Student: The target is a bacterial DUF5615 domain-containing protein: MKILFDEDVPWKLFRWFPHHDVQSVVGREWGGVKNGALLQLIEQEGFDVFLTGDKNMSDQQRLSGRPFAVLVLSAINWPVIRPHVSKRVAAIESSGPGTVTVVECGEFQKRRR

The starting antibody Fv, numbered sequentially along each chain, is: VH: EVQLQQSGPELVKPGASVKMSCKASGYISTDVFMHWVKQKPGQGLEWIGYIKFSTGETKYNEKFKGKATLTSDKSSSTAYMELSSLTSEDSAVYYCAREPAMRYWGQGTLVTVSA VL: DIVMTQSPATLSVTPGDRVSLSCRASQSILILLHWYRQKSHESPRLLIKYAKIRISGIPSRFSGSGSGSDFTLSINSVEPEDVGVYYCQNNVKDVVTFGSGTKLEIK

Backbone model:
């Protein structure tokens, strides 16, 4: 699969996808591209999966039916997600086009700010 | 700072081959596409192809298939281009450039094909 | 194959002029268009990525506009250091094509 990591996804995660073409928004210099144009680029450039921590991307009514899967991580802090990654790789690899899925990989506990 | 350092100028005879290098230094990403671009004197820019450092995957402009061969060495962060069966039409400056929007460019390698 | 058409081929201006350089693609490329300036005896320098995003360190007098197939690079007050050749470039599906360039000259 061709997998795109959003800016907020820890790059270290790419090591769990050794048989896939993993790229990032940072590596493509797509920083500054607004979300509507970003989704068009993901589709045009032939990505199968968009992996993000942006919970606004979980809106299935806006995002379903596209030719790629959107996978929303439940957390993005590397120490929080690392223990869960091995269990979740198969779910990510089995994701299909037009789906919007939250990938449960731990929870960031809210703290008083 | 990202820097791309290319090998020095080459004076070669028609029919020969030449191999040039492009070494990346500074910040290194595993998701790097190294592009090669030709510019004949007084002319525009012509894309040759790219190599992806992480996989060795290449893509070529059809015009340069059979002319150019792209390789890389991940351990030294170096990309290579070999041009074969040189003719006077191959006399140009050759740039390496990094990223799909080519933000980082090497200084160019001058190739002169002369009898 | 996507053809990139730049116009004009040469543009002669006076410092302080506002100028617009055109780039047209033979089919829609969405926002996958980048602008470069190449000064004499130098490597090209990226000015604008993805139609409208100015690169850090590029003066604010440079701006990009357009989407789809028609794109414009604008310089709102040309300075003598802006002399050079300007190229547009697309990278649809990781295939790269440059336009033929617009040469900017000072009268």
């Amino acid at each position: 699969m061709k997998i795109l990591f959003d800016e907020d996804v820890p790059w270290k995660l790419f090591r769990w996808f050794p048989h896939h073409d993993v790229q990032s928004v940072v590596g493509r210099e797509w920083g500054g591209v607004k979300n509507g144009a970003l989704l068009q680029l993901i589709e045009q450039e032939g990505f199968d999966v968009f992996l993000t921590g942006d919970k606004n991307m979980s809106d299935q009514q806006r995002l379903s039916g596209r030719p790629f899967a959107v996978l929303v991580l439940s957390a993005i802090n590397w120490p929080v997600i690392r223990p869960h990654v091995s269990k979740r790789v198969a779910a990510i690899e089995s994701s299909g086009p037009g789906t919007v899925t939250v990938v449960e990989c731990g929870e960031f506990q809210k703290r008083r700010r | 700072e990202v820097q791309l350092q290319q090998s020095g100028p080459e004076l070669v005879k028609p029919g020969a081959s030449v191999k040039m290098s492009c070494k990346a230094s500074g910040y290194i990403s595993t998701d790097v596409f190294m592009h090669w671009v030709k510019q004949k004197p007084g002319q525009g820019l012509e894309w040759i192809g790219y190599i992806k450092f992480s996989t060795g995957e290449t893509k070529y402009n059809e015009k340069f298939k059979g002319k150019a061969t792209l390789t890389s060495d991940k351990s030294s962060s170096t990309a290579y281009m070999e041009l074969s069966s040189l003719t006077s039409e191959d006399s140009a400056v050759y740039y390496c450039a990094r990223e799909p929007a080519m933000r980082y460019w090497g200084q160019g390698t001058l190739v002169t094909v002369s009898a | 194959d996507i053809v990139m058409t730049q116009s004009p081929a040469t543009l002669s201006v006076t410092p302080g002029d506002r100028v617009s350089l055109s780039c047209r693609a033979s089919q829609s490329i969405l926002i996958l268009l980048h602008w470069y300036r190449q000064k004499s005896h130098e490597s090209p320098r990226l000015l604008i990525k993805y139609a409208k995003i100015r690169i850090s360190g590029i003066p604010s007098r440079f701006s990009g506009s357009g989407s789809g197939s028609d794109f414009t690079l604008s310089i709102n007050s040309v300075e003598p250091e802006d002399v050079g050749v300007y190229y547009c470039q697309n990278n649809v599906k990781d295939v790269v094509t440059f336009g033929s360039g617009t040469k900017l000259e000072i009268k």

Where is the site?

Tutor: It spans helical residues such as W11, R28, L41, Q44 and E45, strand residues K2 and D21 to Q23, and loop residues including E29 and W30. Every structure and binding outcome here is a prediction from a modeled interface, not a measurement.

Student: What does P to Y at position 100 in VH do?

Tutor: The starting Fv has no reliable placement, so this CDR-H3 proline has no known contacts. The variant comes out ahead in the prediction and becomes the incumbent. Y100 lies against target R28 and hydrogen-bonds to it, while its backbone bonds to E29. A polar aromatic plausibly suits arginine's flat, charged end.

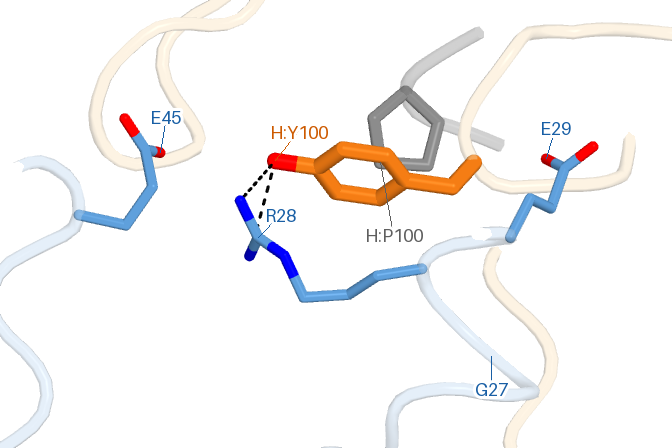
VH P to Y at position 100 near target R28 and E29, with old side chain gray, new orange and target blue. Throughout, dashed lines are the polar contacts of just the one model drawn; the discussion ignores those that don't recur across predictions.

Student: And in VL, L to K at position 30 with K to A at position 93?

Tutor: L30, in CDR-L1, rests on target Q40, L41 and Q44. K93, in CDR-L3, rests on E45 and bonds to it through the backbone. This ranks far worse, with no dependable pose. Charge beside L41 or the shortening at 93 could be responsible.

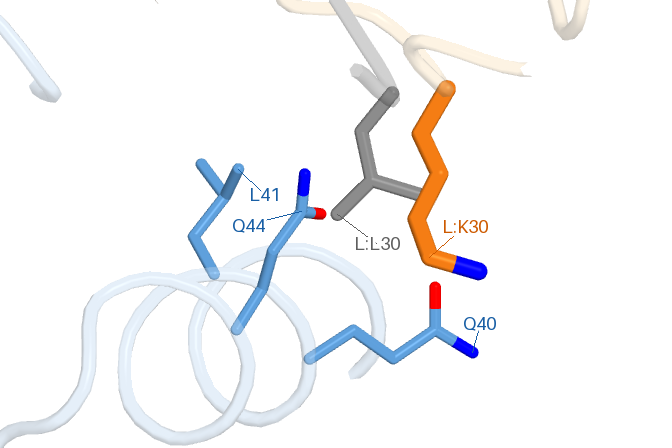
VL L to K at position 30, by target Q40, L41 and Q44.

Student: What about T to M at position 30 and F to Q at position 33 in VH?

Tutor: In CDR-H1, T30 grazes target W11 and F33 leans on Q23. The variant draws level with the incumbent, which stays. M30 settles against W11 while Q33 makes no lasting contact, so gain and loss may cancel.

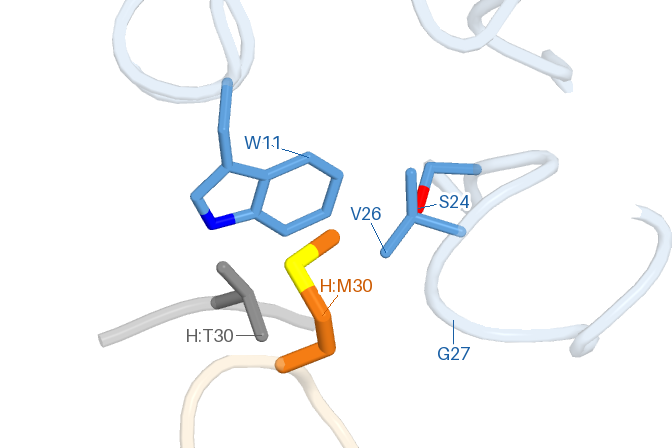
VH T to M at position 30, near target W11 and V26.

Student: Suppose VL gets just L to G at position 30.

Tutor: That removes the side chain covering target Q40, L41 and Q44. It comes out behind in the prediction. Glycine only brushes Q44, suggesting that leucine's nonpolar bulk matters on this helix.

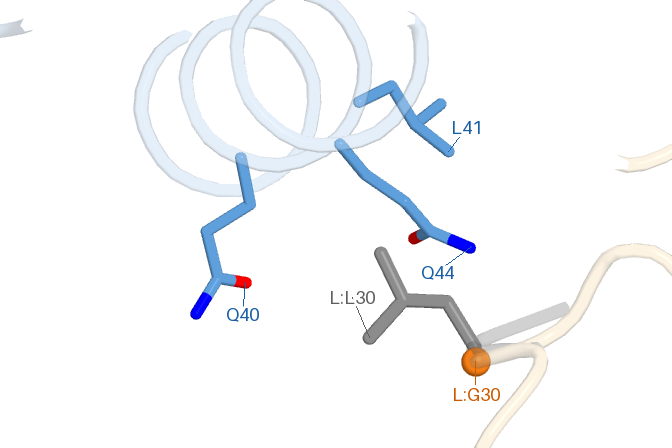
VL L to G at position 30, facing target Q40, L41 and Q44.

Student: How about Y to F at position 50 and K to A at position 52 in VH?

Tutor: In CDR-H2, Y50 skims target Q23, while K52 forms a salt bridge with D21 and bonds to V22's backbone. The ranking is essentially unchanged, so the incumbent remains. Neither replacement keeps a stable contact. The bridge may be dispensable, or VH T30's new contacts with target S24 and V26 may compensate.

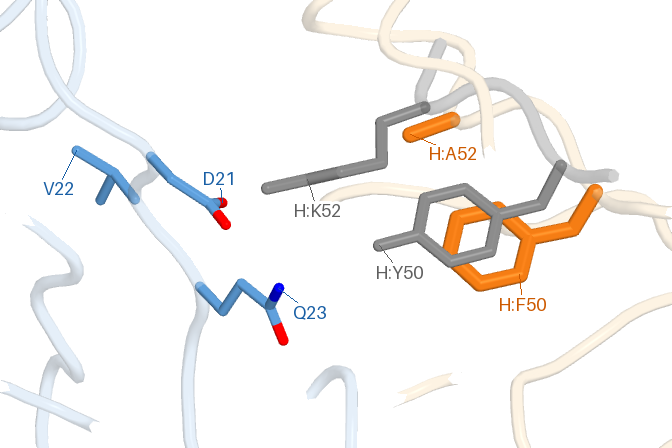
VH K to A at position 52 and Y to F at position 50, near target D21 to Q23.

Student: And VH S to A at position 54 with VL V to Y at position 92?

Tutor: S54 sits against target W11 and F14; V92 just reaches Q44 and E45. The pair ranks worse. A54 keeps both contacts and Y92 lies on Q44, so the contacts leave the drop unexplained.

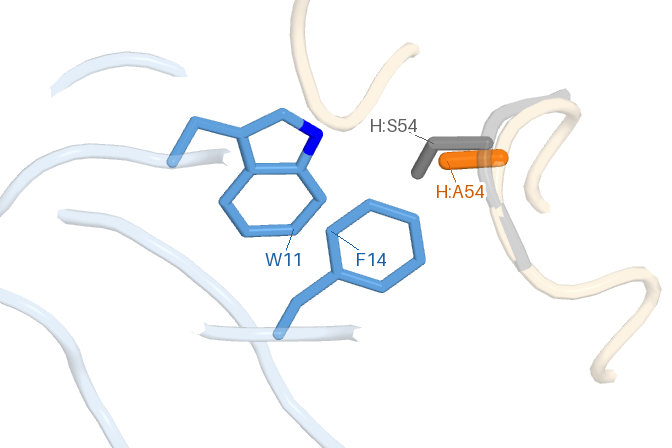
VH S to A at position 54, beside target W11 and F14.

Student: What of I to L at position 31 and D to N at position 94 in VL?

Tutor: I31 touches target L41. D94 forms salt bridges with K2 and R28 and bonds to Q23, though acidic D21 and E45 are close. The variant falls far behind in the prediction and cannot be placed reliably. Neutralizing D94 is a likely cause, but the reshaped 31 could contribute.

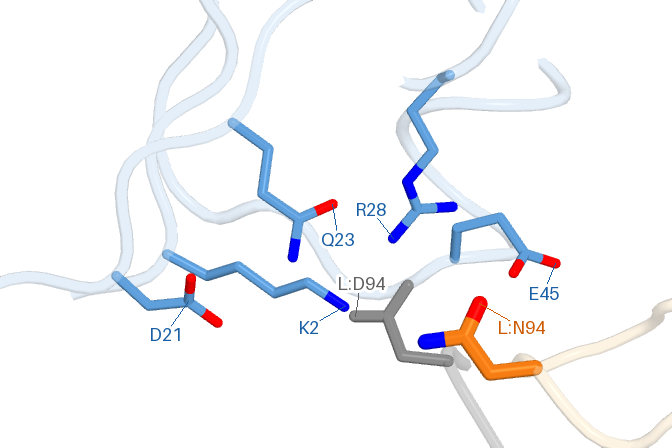
VL D to N at position 94, among target K2, D21, Q23, R28 and E45.

Student: Then VH S to L at position 54 with VL L to Y at position 32?

Tutor: S54 meets target W11 and F14, and L32 nestles against L41 and E45. This ranks far worse, leaving the pose uncertain. Both side chains grow, so either may crowd the interface.

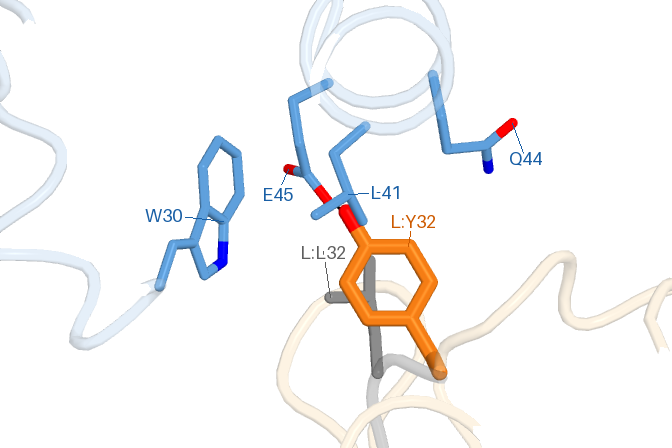
VL L to Y at position 32, near target W30, L41 and E45.

Student: What if VL takes L to F at position 30 and K to H at position 93?

Tutor: L30 covers target Q40, L41 and Q44, and K93 lies along E45. The prediction puts this variant behind. F30 trades Q44 for A37, while H93 keeps only the backbone bond to E45. Either lost contact might explain it.

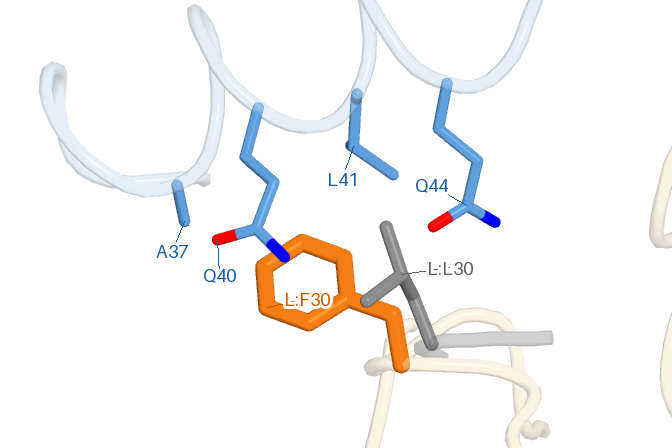
VL L to F at position 30, by target A37, Q40, L41 and Q44.

Student: And VH Y to F at position 100 with VL L to G at position 30?

Tutor: Y100 engages target R28 and E29; L30 covers Q40, L41 and Q44. Together the swaps rank worse. F100 stays against R28 without either hydrogen bond, and G30 hardly reaches the helix. Glycine alone already ranks worse, so the hydroxyl's value is unresolved.

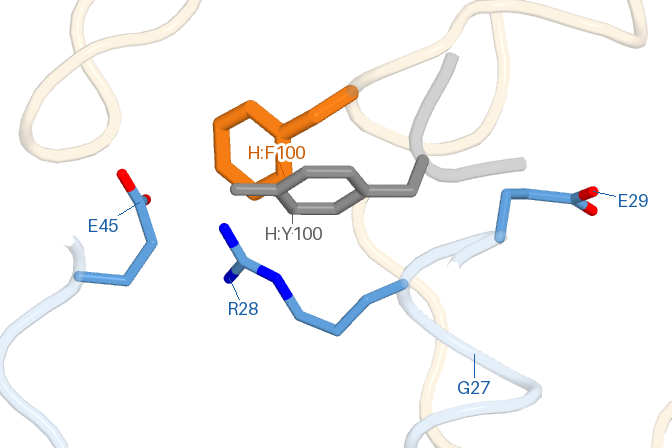
VH Y to F at position 100, near target R28 and E29.

Student: How about L to P at position 30 and K to S at position 93 in VL?

Tutor: These are again the residues on target Q40, L41, Q44 and E45. The variant comes out far behind in the prediction, without a trustworthy pose. Proline may distort CDR-L1, and serine may be too short to lie along E45.

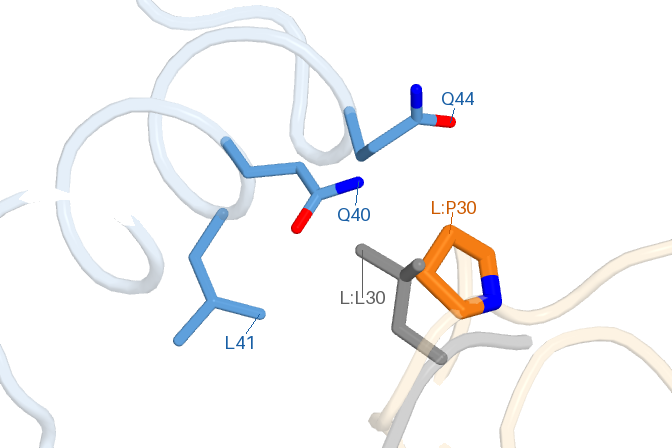
VL L to P at position 30, opposite target Q40, L41 and Q44.

Student: What about K to Y at position 52 and S to A at position 54 in VH?

Tutor: K52 holds target D21 and V22; S54 touches W11 and F14. It is roughly a tie, and the incumbent stays. Y52 rests on W11 and Q23, perhaps offsetting the lost bridge, and A54 keeps W11. Alanine's tolerance here casts suspicion on VL Y92 in the earlier pairing.

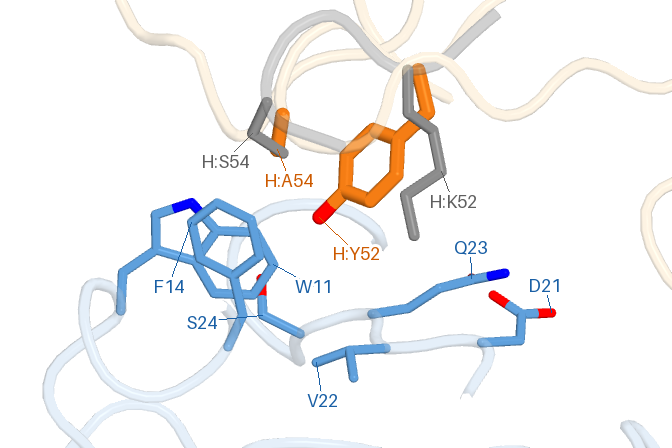
VH K to Y at position 52 and S to A at position 54, near target W11, F14 and D21.

Student: And VH A to L at position 101 with VL K to R at position 93?

Tutor: A101's backbone bonds to target E29, and K93 contacts E45. The variant ranks far better, and both swaps enter the incumbent. L101 lies against E29 in place of that bond, and VH R103 gains a salt bridge there. R93 keeps E45, reaches G46 and bonds to Q44's backbone. Arginine plausibly suits the carbonyls exposed at a helix end, though neither swap is isolated.

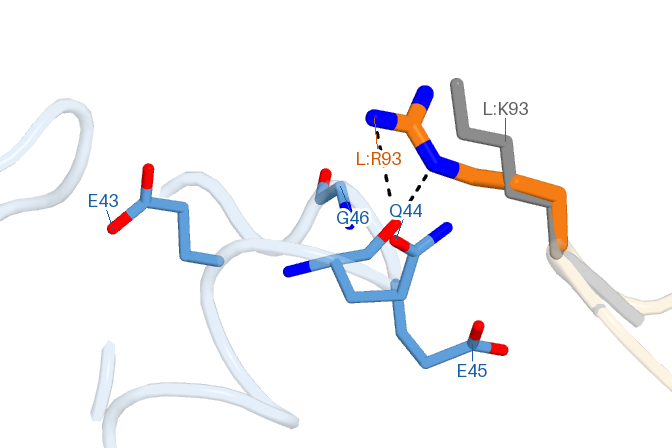
VL K to R at position 93, by target Q44, E45 and G46.

Student: Now VH F to W at position 33 with VL V to Y at position 92?

Tutor: F33 leans on target Q23; V92 grazes Q44 and E45. This ranks worse. W33 still meets Q23, and Y92 lies on Q44. The contacts show no clear cause, but Y92 is common to two setbacks and may be too bulky.

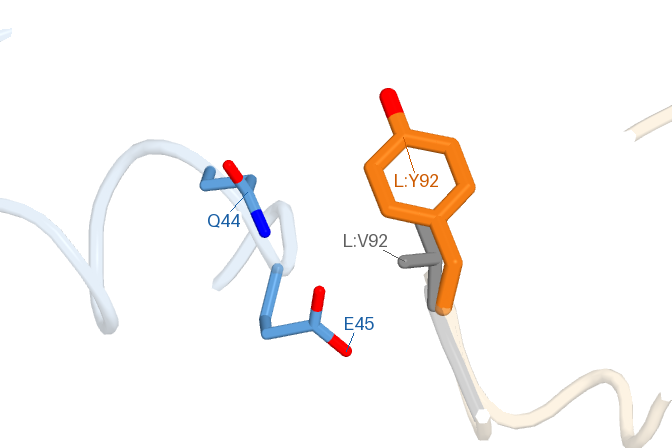
VL V to Y at position 92, near target Q44 and E45.

Student: What about VH E to I at position 57 with VL N to T at position 91?

Tutor: E57 sits near target D21, acid beside acid, and N91 skims E45. The pair comes out ahead in the prediction and joins the incumbent. I57 rests against D21, while T91 still only skims E45. Relieved repulsion is the likelier reason, though T91 may contribute.

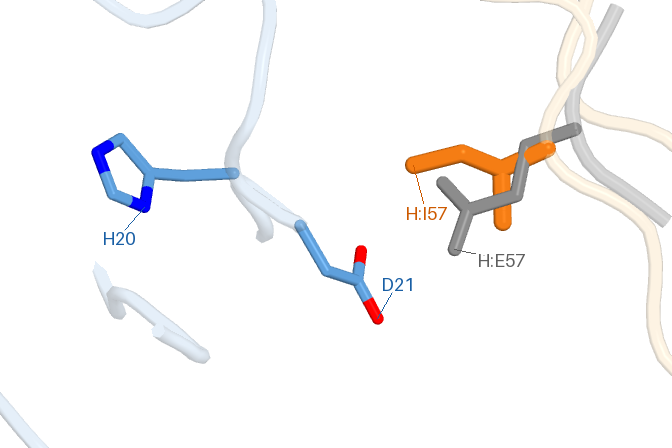
VH E to I at position 57, beside target H20 and D21.

Student: And Y to F at position 50 with R to G at position 93 in VL?

Tutor: Y50, in CDR-L2, lies on target E29 and W30, bonding to W30 and R28's backbone. R93 grips Q44 and E45. The variant ranks worse. F50 keeps the packing but loses both bonds, G93 retains only its backbone bond to E45, and VL D94 loses Q23. Either swap could account for the decline.

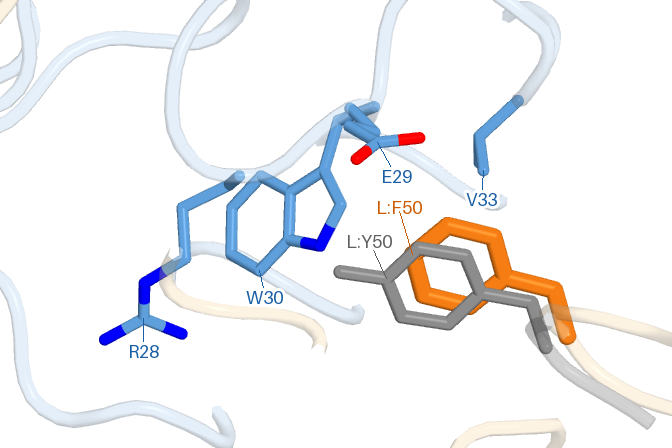
VL Y to F at position 50, near target R28, E29 and W30.

Student: Which design is best overall?

Tutor: The one carrying VH I57, Y100 and L101 with VL T91 and R93. It ranks far better than the start and has a confidently modeled interface: VH: EVQLQQSGPELVKPGASVKMSCKASGYISTDVFMHWVKQKPGQGLEWIGYIKFSTGITKYNEKFKGKATLTSDKSSSTAYMELSSLTSEDSAVYYCAREYLMRYWGQGTLVTVSA VL: DIVMTQSPATLSVTPGDRVSLSCRASQSILILLHWYRQKSHESPRLLIKYAKIRISGIPSRFSGSGSGSDFTLSINSVEPEDVGVYYCQNTVRDVVTFGSGTKLEIK

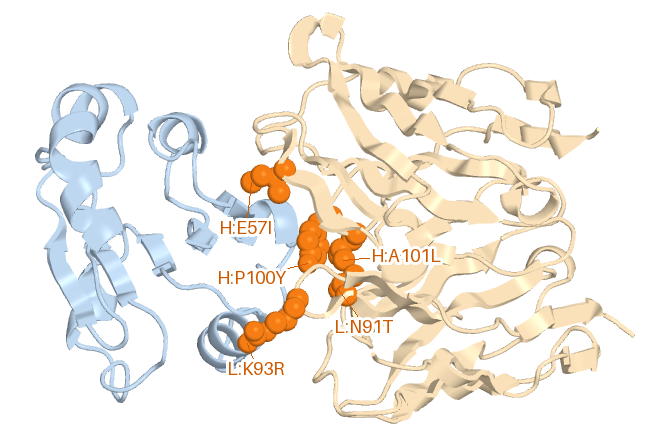
The final complex, with target pale blue, binder pale orange and changed side chains as orange spheres.

Student: So what does this target want?

Tutor: Around target R28, E29 and W30, the predictions favor tyrosines at VH 100 and VL 50, leucine at VH 101, and positive partners for E29 at VH 103 and VL 49. The helix bearing L41 suits medium aliphatic side chains at VL 30 to 32, with arginine at VL 93 by its end. They also favor aspartate at VL 94 between target K2 and R28, and an uncharged VH 57 beside D21. VH 52 looks more forgiving.

They disfavor glycine at VL 30 most directly. From paired swaps alone, they also caution against lysine, proline or phenylalanine there, shortening VL 93, neutralizing VL 94, and adding bulk at VL 32, VL 92 or VH 54.